Ranking minibinder variants against pyrroline-5-carboxylate reductase

The binder covers a largely polar surface of pyrroline-5-carboxylate reductase, a proline biosynthesis enzyme, here from Pseudomonadota. Loops and helices rich in arginine and lysine form most of the site, and a helix from later in the chain offers a small patch for nonpolar packing.

Target sequence: MKICFLGCGNIAQAIIDGLLNDGIQPSNIGCIERNEQRVRSLKKQDLQIVELENLASLNFDLIVLAVKPKDALSAEQSIFKHAPKAIILSVVAGIGLEKYSQPKSIIRAMPNTACAFRKGVTALYALDQNSEAFIKANSLFRKIGHVLTLQNEDEMHRFTSIIGSGQAFLFQVLNTYLEELKNISSTDQAATRLMFQDFISSLSDSFSQDSNFESLINKIKSPGGTTQAGLESLQNNNLDKILQDAFQAAEDRSIEISNEQ

Starting minibinder, 86 residues: GSTEAEKKAQYEDFKKQYRIQLPKFKEDFEIYAKAYPEKSKKQLEKEYEEAYDSWANALADQYEDLDDYLEENPEAFKEWEKLVTN

In silico complex, binder last:
């Protein structure tokens, strides 16, 4: 599969890194990028620097549109001007398919940066989810993570809130844990880093053995114990509502951004 | 569209954040390097470059108009290039 990226910012780089780690040949990845410093970085990865006017002759299977939202419509037009039969995989946030000039030739994807570790979670949406183009897009993201095929495009907002923004909410919580651990284990910062890395990774290991969080909590909790006291404090301070409100705020902002486009 | 003043404000904020975050990035990498004493100096230098490029790209990507401003203002681009090459 030959893939060209138009715009090579943070999310594009995460997808590229995941594909390279999956074993794609660097010569099968093209990049169209105007920032010369970023071009130098892409060349260090042995990626092909592509001129927009050469898209038709290079026969890419997918063109990933990864520009800023404000540039998405003009970039779409430029792609089709030079490659009228192109299939666009848009990872641009906030631009619904109806805004594009050729929505039937566009697949909308909302990946996350975990694609770099081949543990991505990507929402996909297209007008025709049985097309060869959609099957290619699905195959791409299944190499670097998991795919959630959306039934309607509006579900992108909720997905963005949970998977996109929700990761940052978890990082904020985890930072509180890390700072408390540093106060105890202050003598060796390198060892503390490894301890915390294993603390985080063990959460995933626990989940893989038992996906019922109430069960996992009950294995730790004892009646009248320290864990029960802490959990009661979280419940009394409405932890669930705080998180639900954060998800709603992020979803509402995603909707506002979409309407500004 | 952003105005030229709005684009310039993004560039100025990028420079501010870069100067604030770079020492923290370097300190965090030193802690990482100490956690892996089995890694050679050459391997750690390669990993540093990769982590730096990833961090710097992620920071720049937060600014919607940074690439536009740098393209439109060659002297700002020269300043930025000196900043990010240490």
């Amino acid at each position: 599969m030959k893939i060209c990226f138009l715009g090579c910012g943070n999310i594009a780089q995460a997808i590229i890194d995941g594909l390279l780690n999956d074993g794609i040949q660097p010569s099968n990845i093209g990049c169209i990028e105007r920032n010369e410093q970023r071009v130098r970085s892409l060349k260090k990865q042995d990626l092909q620097i592509v001129e927009l006017e050469n898209l038709a002759s290079l026969n890419f299977d997918l063109i990933v549109l990864a520009v800023k939202p404000k540039d998405a419509l003009s970039a779409e037009q430029s792609i089709f001007k030079h490659a009228p039969k192109a299939i666009i995989l848009s990872v641009v946030a906030g631009i619904g398919l109806e805004k594009y000039s050729q929505p039937k030739s566009i697949i909308r994807a909302m990946p996350n940066t975990a694609c770099a570790f081949r543990k991505g979670v990507t929402a996909l949406y297209a007008l025709d989810q049985n097309s060869e183009a959609f099957i290619k897009a699905n195959s791409l993201f299944r190499k670097i993570g998991h795919v959630l095929t959306l039934q309607n495009e509006d579900e992108m907002h909720r997905f963005t809130s949970i998977i996109g923004s929700g990761q940052a909410f978890l990082f904020q919580v985890l930072n509180t844990y890390l700072e408390e651990l540093k106060n105890i284990s202050s003598t060796d910062q390198a060892a503390t880093r490894l301890m915390f890395q294993d603390f985080i990774s063990s959460l995933s290991d626990s989940f893989s053995q038992d996906s019922n969080f109430e069960s996992l909590i009950n294995k730790i909790k004892s009646p009248g114990g320290t864990t029960q006291a802490g959990l009661e404090s979280l419940q009394n301070n409405n932890l669930d509502k705080i998180l639900q409100d954060a998800f709603q705020a992020a979803e509402d902002r995603s909707i506002e951004i979409s309407n500004e486009q | 569209g952003s105005t030229e003043a709005e684009k310039k404000a993004q560039y100025e904020d990028f420079k501010k954040q870069y100067r604030i975050q770079l020492p923290k990035f370097k300190e965090d990498f030193e802690i990482y390097a100490k956690a892996y004493p089995e890694k050679s100096k050459k391997q750690l230098e390669k990993e540093y470059e990769e982590a730096y490029d990833s961090w710097a790209n992620a920071l720049a990507d937060q600014y919607e108009d940074l690439d536009d401003y740098l393209e439109e203002n060659p002297e700002a681009f020269k300043e930025w290039e000196k900043l990010v090459t240490n």

All structures and outcomes here are computed rather than measured, so each verdict on binding is a prediction drawn from a modeled interface.

At the start, the binder's Ile31, Tyr32, Ala35 and Tyr36 rest on the target helix bearing Arg193, while its acidic residues from Asp61 to Glu71 meet target Arg34, Arg38, Lys68 and Lys70. Each variant makes replacements in the best binder so far, the incumbent, and is compared with it.

Do N57E and F77N make the association with the target less stable? Prediction: Yes, far less stable. In the incumbent, binder Asn57 hydrogen-bonds to target Arg38, and binder Phe77 only grazes target Glu36. The variant cannot be placed reliably, so its contacts offer no explanation, and neither replacement can be blamed alone.

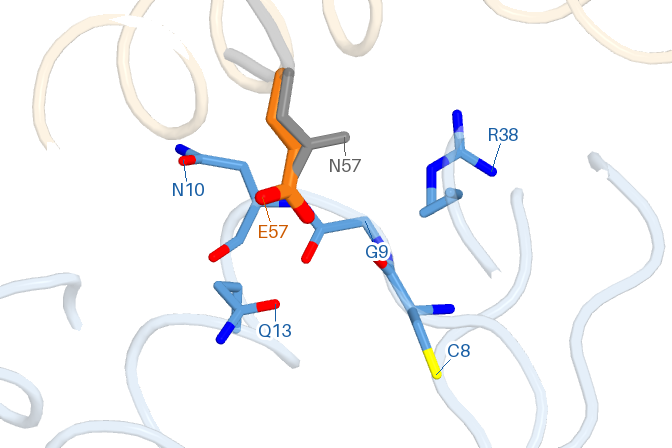
N57E, overlaid on the earlier design's pose near target Gly9 and Arg38, with the old side chain gray, the new one orange and target residues blue. The close-ups each come from a single predicted structure, whose polar contacts are dashed; some don't hold up in repeat predictions, and the text doesn't count them.

After D67E, does modeled binding go down? Prediction: Yes, it falls sharply. Asp67, on binder helix 3, forms a salt bridge with target Arg38 and a hydrogen bond with target Asn35. Glutamate keeps the charge but yields no dependable pose, suggesting that its extra methylene fits poorly here.

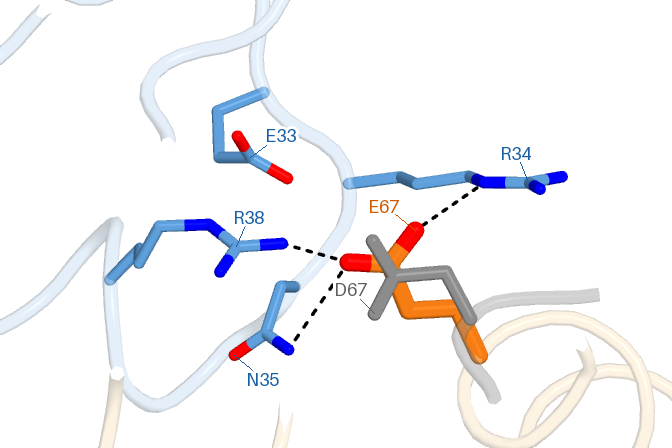
D67E beside target Glu33, Arg34, Asn35 and Arg38.

Does N57T hurt or help predicted binding? Prediction: Neither. On binder helix 2, threonine gives up asparagine's hydrogen bond to target Arg38 and sits against target Gly9. The new packing may offset the lost bond, and the incumbent stays.

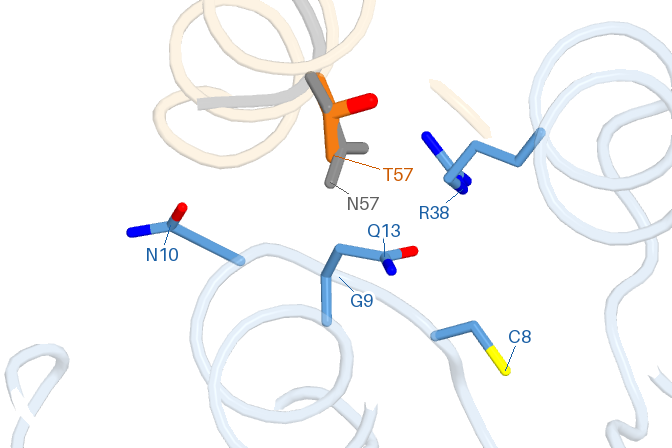
N57T near target Cys8, Gly9 and Arg38.

Does D65E undermine what the incumbent does well? Prediction: No, it keeps pace. This binder loop position retains its salt bridge to target Lys70 and now also lies against it. A flexible lysine can probably accommodate either length of acid. The replacement is not kept.

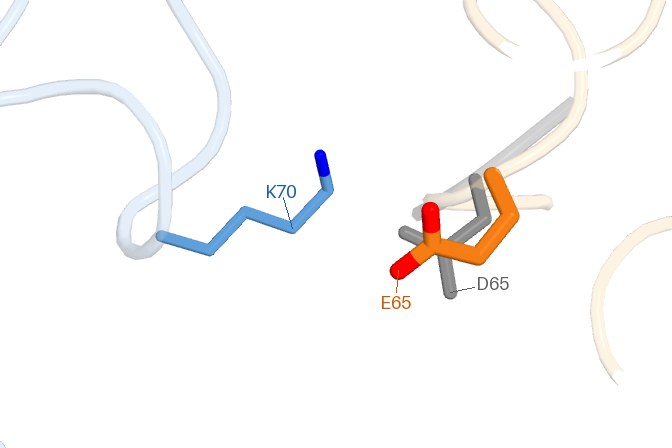
D65E beside target Lys70.

Is the variant with I31M and D67Q expected to be affinity-enhancing, affinity-reducing or neutral? Prediction: Affinity-reducing. Ile31, on binder helix 1, normally rests on target Gln189 and Arg193, and glutamine at binder position 67 removes the charge that pairs with target Arg38. Either change could matter, and the variant's placement is too uncertain to show new contacts.

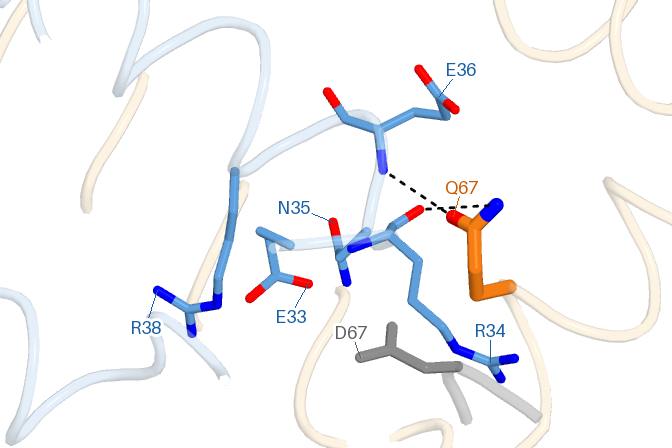
D67Q near target Arg34, Asn35 and Arg38.

Does W80A make the modeled complex less stable? Prediction: No, stability is about the same. Binder helix 4 loses the contact between Trp80 and target Gln37, while binder Asp53 and Asn57 settle against target Ser41 and Arg38, respectively. The large ring appears dispensable, but the incumbent is unchanged.

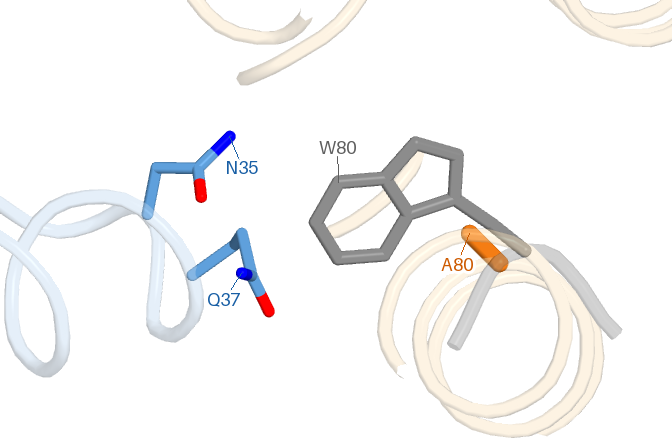
W80A near target Asn35 and Gln37.

After E50R and A60M, does predicted binding go down? Prediction: No, it goes up instead. Neither original residue on binder helix 2 touches the target consistently. Now Arg50 forms a salt bridge with target Asp17, and Met60 reaches target Gln37. Binder Asn57 also gains a hydrogen bond to the backbone of target Cys8. Charge pairing and added packing may both contribute, and both replacements pass into the new incumbent.

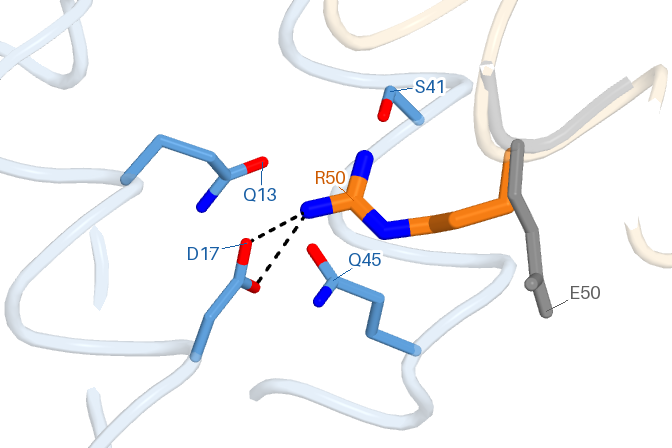
E50R near target Gln13, Asp17 and Ser41.

Do D53L and E64H undermine the incumbent's strengths? Prediction: Yes, severely. Binder Asp53 touches target Ser41 and pairs with target Lys44, whereas leucine leans on target Gln37. In the binder loop, His64 still contacts target Lys68 and Lys70 but lacks glutamate's charge. Some helix 1 packing also disappears. Removing two acids that face lysines is a plausible cause, though their effects cannot be separated.

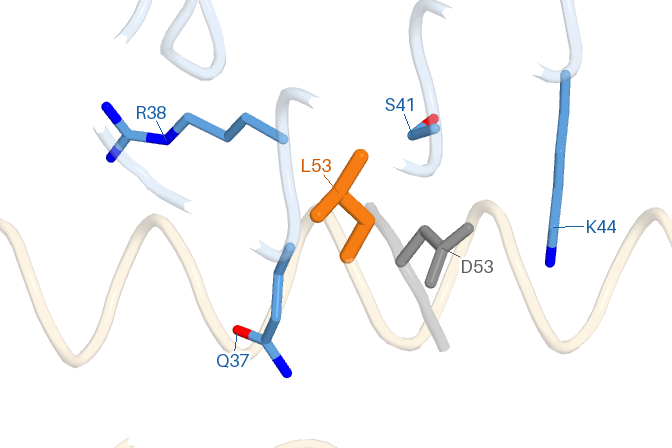
D53L near target Gln37, Ser41 and Lys44.

Should the variant with I31M and Y52L be classed as enhancing, reducing or neutral for predicted affinity? Prediction: Affinity-reducing. Binder Met31 keeps isoleucine's contact with target Gln189 but loses target Ala190 and Arg193, and binder Leu52 loses tyrosine's faint touch on target Gln37. Binder Ala35 and Tyr36 also leave target Leu194. Looser packing seems to outweigh a new salt bridge from binder Asp28 to target Arg193.

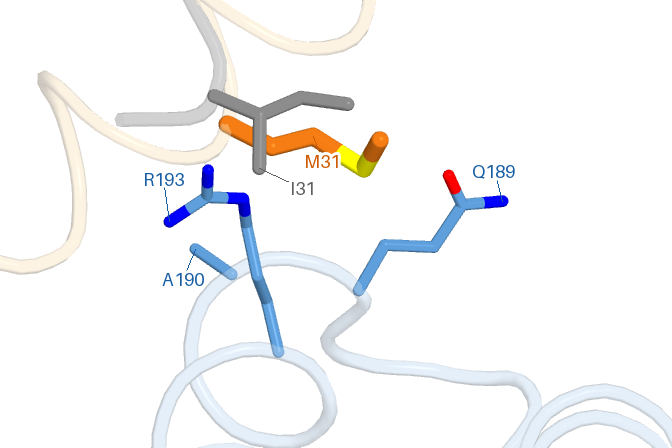
I31M beside target Gln189, Ala190 and Arg193.

Does E81M destabilize the modeled association? Prediction: No, stability is about the same. Methionine on binder helix 4 trades a salt bridge with target Arg40 for a glancing contact, while binder Tyr36 gains a hydrogen bond to target Gln197. That bridge appears nonessential, although the incumbent keeps Glu81.

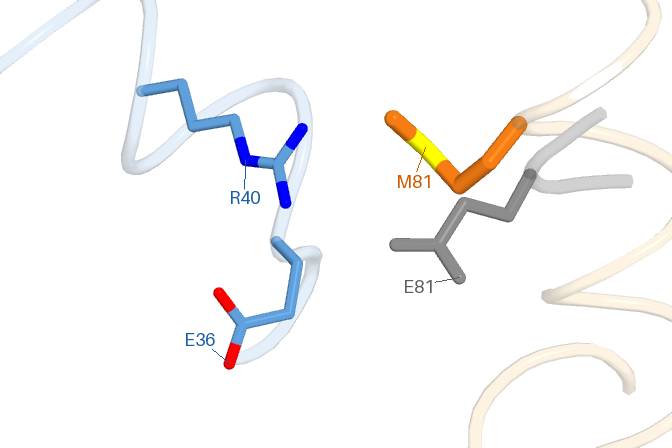
E81M near target Glu36 and Arg40.

After D67N, does computed binding go down? Prediction: Yes, steeply, and no reliable pose emerges. Asparagine is close to aspartate in size and can still hydrogen-bond, but it cannot form a salt bridge with target Arg38. Taken with D67E, this suggests that binder position 67 needs both negative charge and short reach, despite the nearby target Glu33.

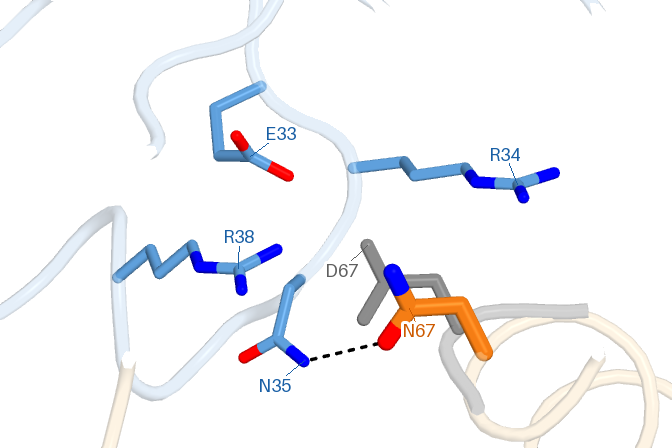
D67N beside target Glu33, Asn35 and Arg38.

Do E49D and W80F undermine what the incumbent does well? Prediction: No, they build on it. Binder Glu49 has no lasting contact, but the shorter Asp49 lies against target Lys44 and forms a salt bridge with it. Binder Phe80 preserves the packing on target Gln37. Binder Arg50 and Asp53 add hydrogen bonds to target Ser41 and Gln37, respectively. The new contacts cluster on helix 2, but neither replacement is tested alone. Both are carried forward.

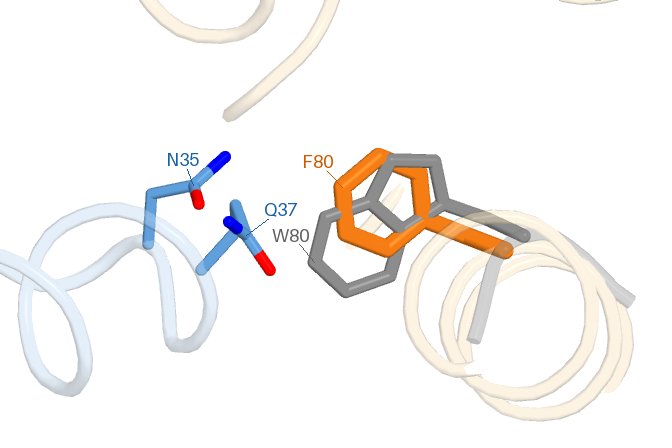
W80F near target Asn35 and Gln37.

Is the pairing of I31H and E81N expected to enhance affinity, reduce it or leave it level? Prediction: It reduces affinity. Binder His31 touches target Gln189 and Ala190 but leaves target Arg193. Binder Asn81 exchanges the salt bridge with target Arg40 for a hydrogen bond to target Glu36. Since E81M tolerates losing that bridge, the more polar ring at position 31 is a reasonable but unproven suspect.

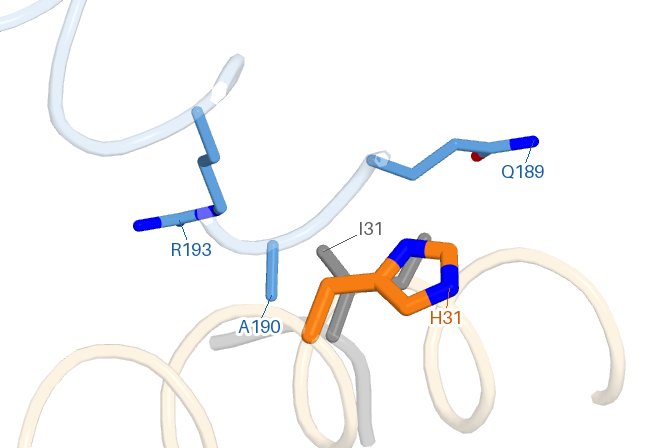
I31H beside target Gln189, Ala190 and Arg193.

Do R50E and D67L make the modeled association less stable? Prediction: Yes, far less stable. Reversing the charge at binder position 50 removes its links to target Asp17 and Ser41. Binder Leu67 merely rests on target Asn35, with no hydrogen bond there and no salt bridge to target Arg38. Binder Asp49 also parts from target Lys44, so the drop probably reflects damage to both polar networks.

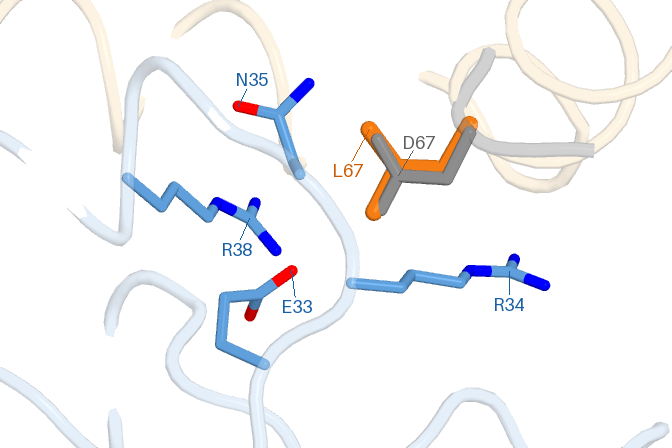
D67L near target Arg34, Asn35 and Arg38.

After Y32Q and D53N, does predicted binding go down? Prediction: Yes, by a large margin. Binder Gln32 loses the contact that tyrosine makes with target Arg193. Binder Asn53 keeps hydrogen bonds to target Gln37 and Ser41 but loses the salt bridge to target Lys44. The aromatic ring, the charge or both may be needed.

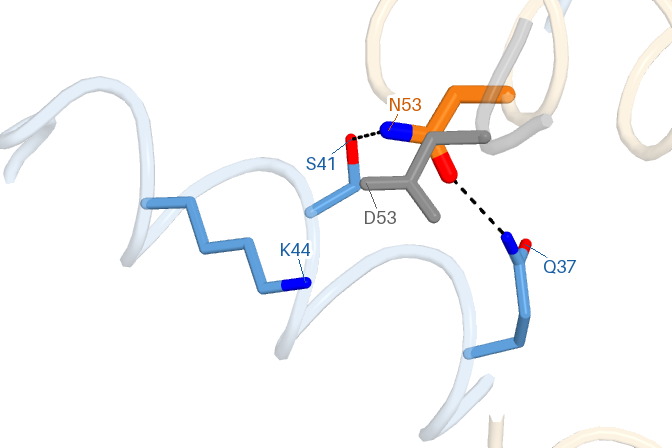
D53N near target Gln37, Ser41 and Lys44.

Do D28E and I31V undermine the incumbent's fit? Prediction: No, the variant keeps pace. Binder position 28 goes from no consistent contact to brushing target Arg193, while binder Val31 covers target Gln189, Ala190 and Arg193. Valine is nonpolar and beta-branched like isoleucine, which may explain the tolerance. Neither replacement is adopted.

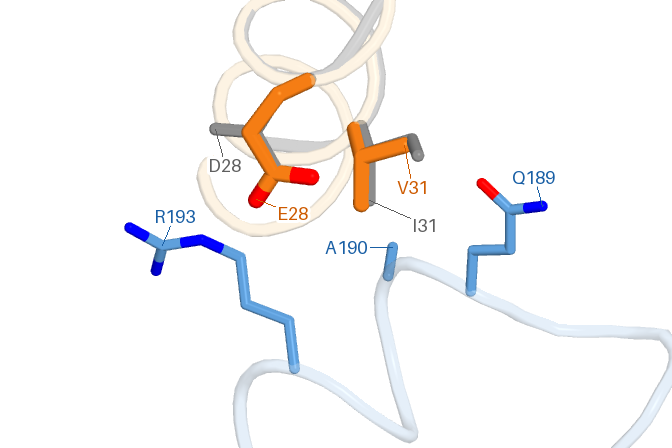
I31V and D28E near target Gln189, Ala190 and Arg193.

Is F77R expected to be affinity-enhancing, affinity-reducing or neutral? Prediction: Affinity-enhancing, and the replacement is kept. Phe77, on binder helix 4, lies against target Glu36 in the incumbent, yet arginine makes no persistent target contact. Binder Met60 gains packing on target Arg38, and binder Glu81 comes near the like-charged target Glu36. The contacts do not clearly explain the gain, which may be indirect.

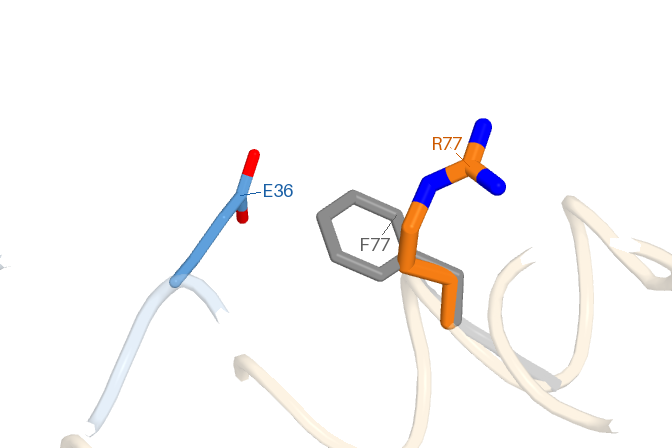
F77R beside target Glu36.

The best design overall carries E49D, E50R, A60M, F77R and W80F. It ranks far above the start in predicted binding, and its interface is modeled with confidence.

Final sequence: GSTEAEKKAQYEDFKKQYRIQLPKFKEDFEIYAKAYPEKSKKQLEKEYDRAYDSWANALMDQYEDLDDYLEENPEARKEFEKLVTN

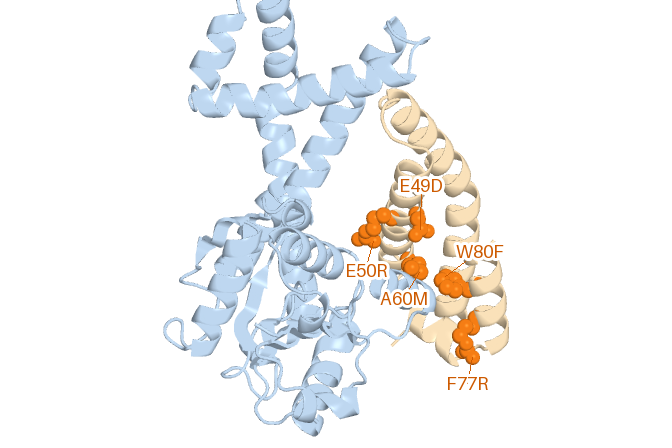
The final complex, with the target pale blue, the binder pale orange and side chains that differ from the start as orange spheres.

The predictions favor a binder that meets this target's basic residues with well-placed acids. The clearest preference is for aspartate at binder position 67, facing target Asn35 and Arg38. Binder Asp61, Asp68 and Glu71 extend the salt-bridge network, though they are not varied, and position 65 accepts either acid.

Along binder helix 2, the predictions favor Asp49 and Asp53 near target Lys44, Arg50 opposite target Asp17, and Met60 against target Gln37 and Arg38. At the target helix bearing Arg193, they favor isoleucine or valine at binder position 31, with Tyr32 alongside. All these preferences rest on paired replacements. Binder position 57 accepts asparagine or threonine, positions 80 and 81 are fairly forgiving, and position 77 does better with arginine than phenylalanine.

The predictions argue most firmly against lengthening or neutralizing binder Asp67. With less certainty, they also discourage removing the charge at binder position 53, reversing it at 50, giving up the ring at 32, or placing methionine or histidine at 31.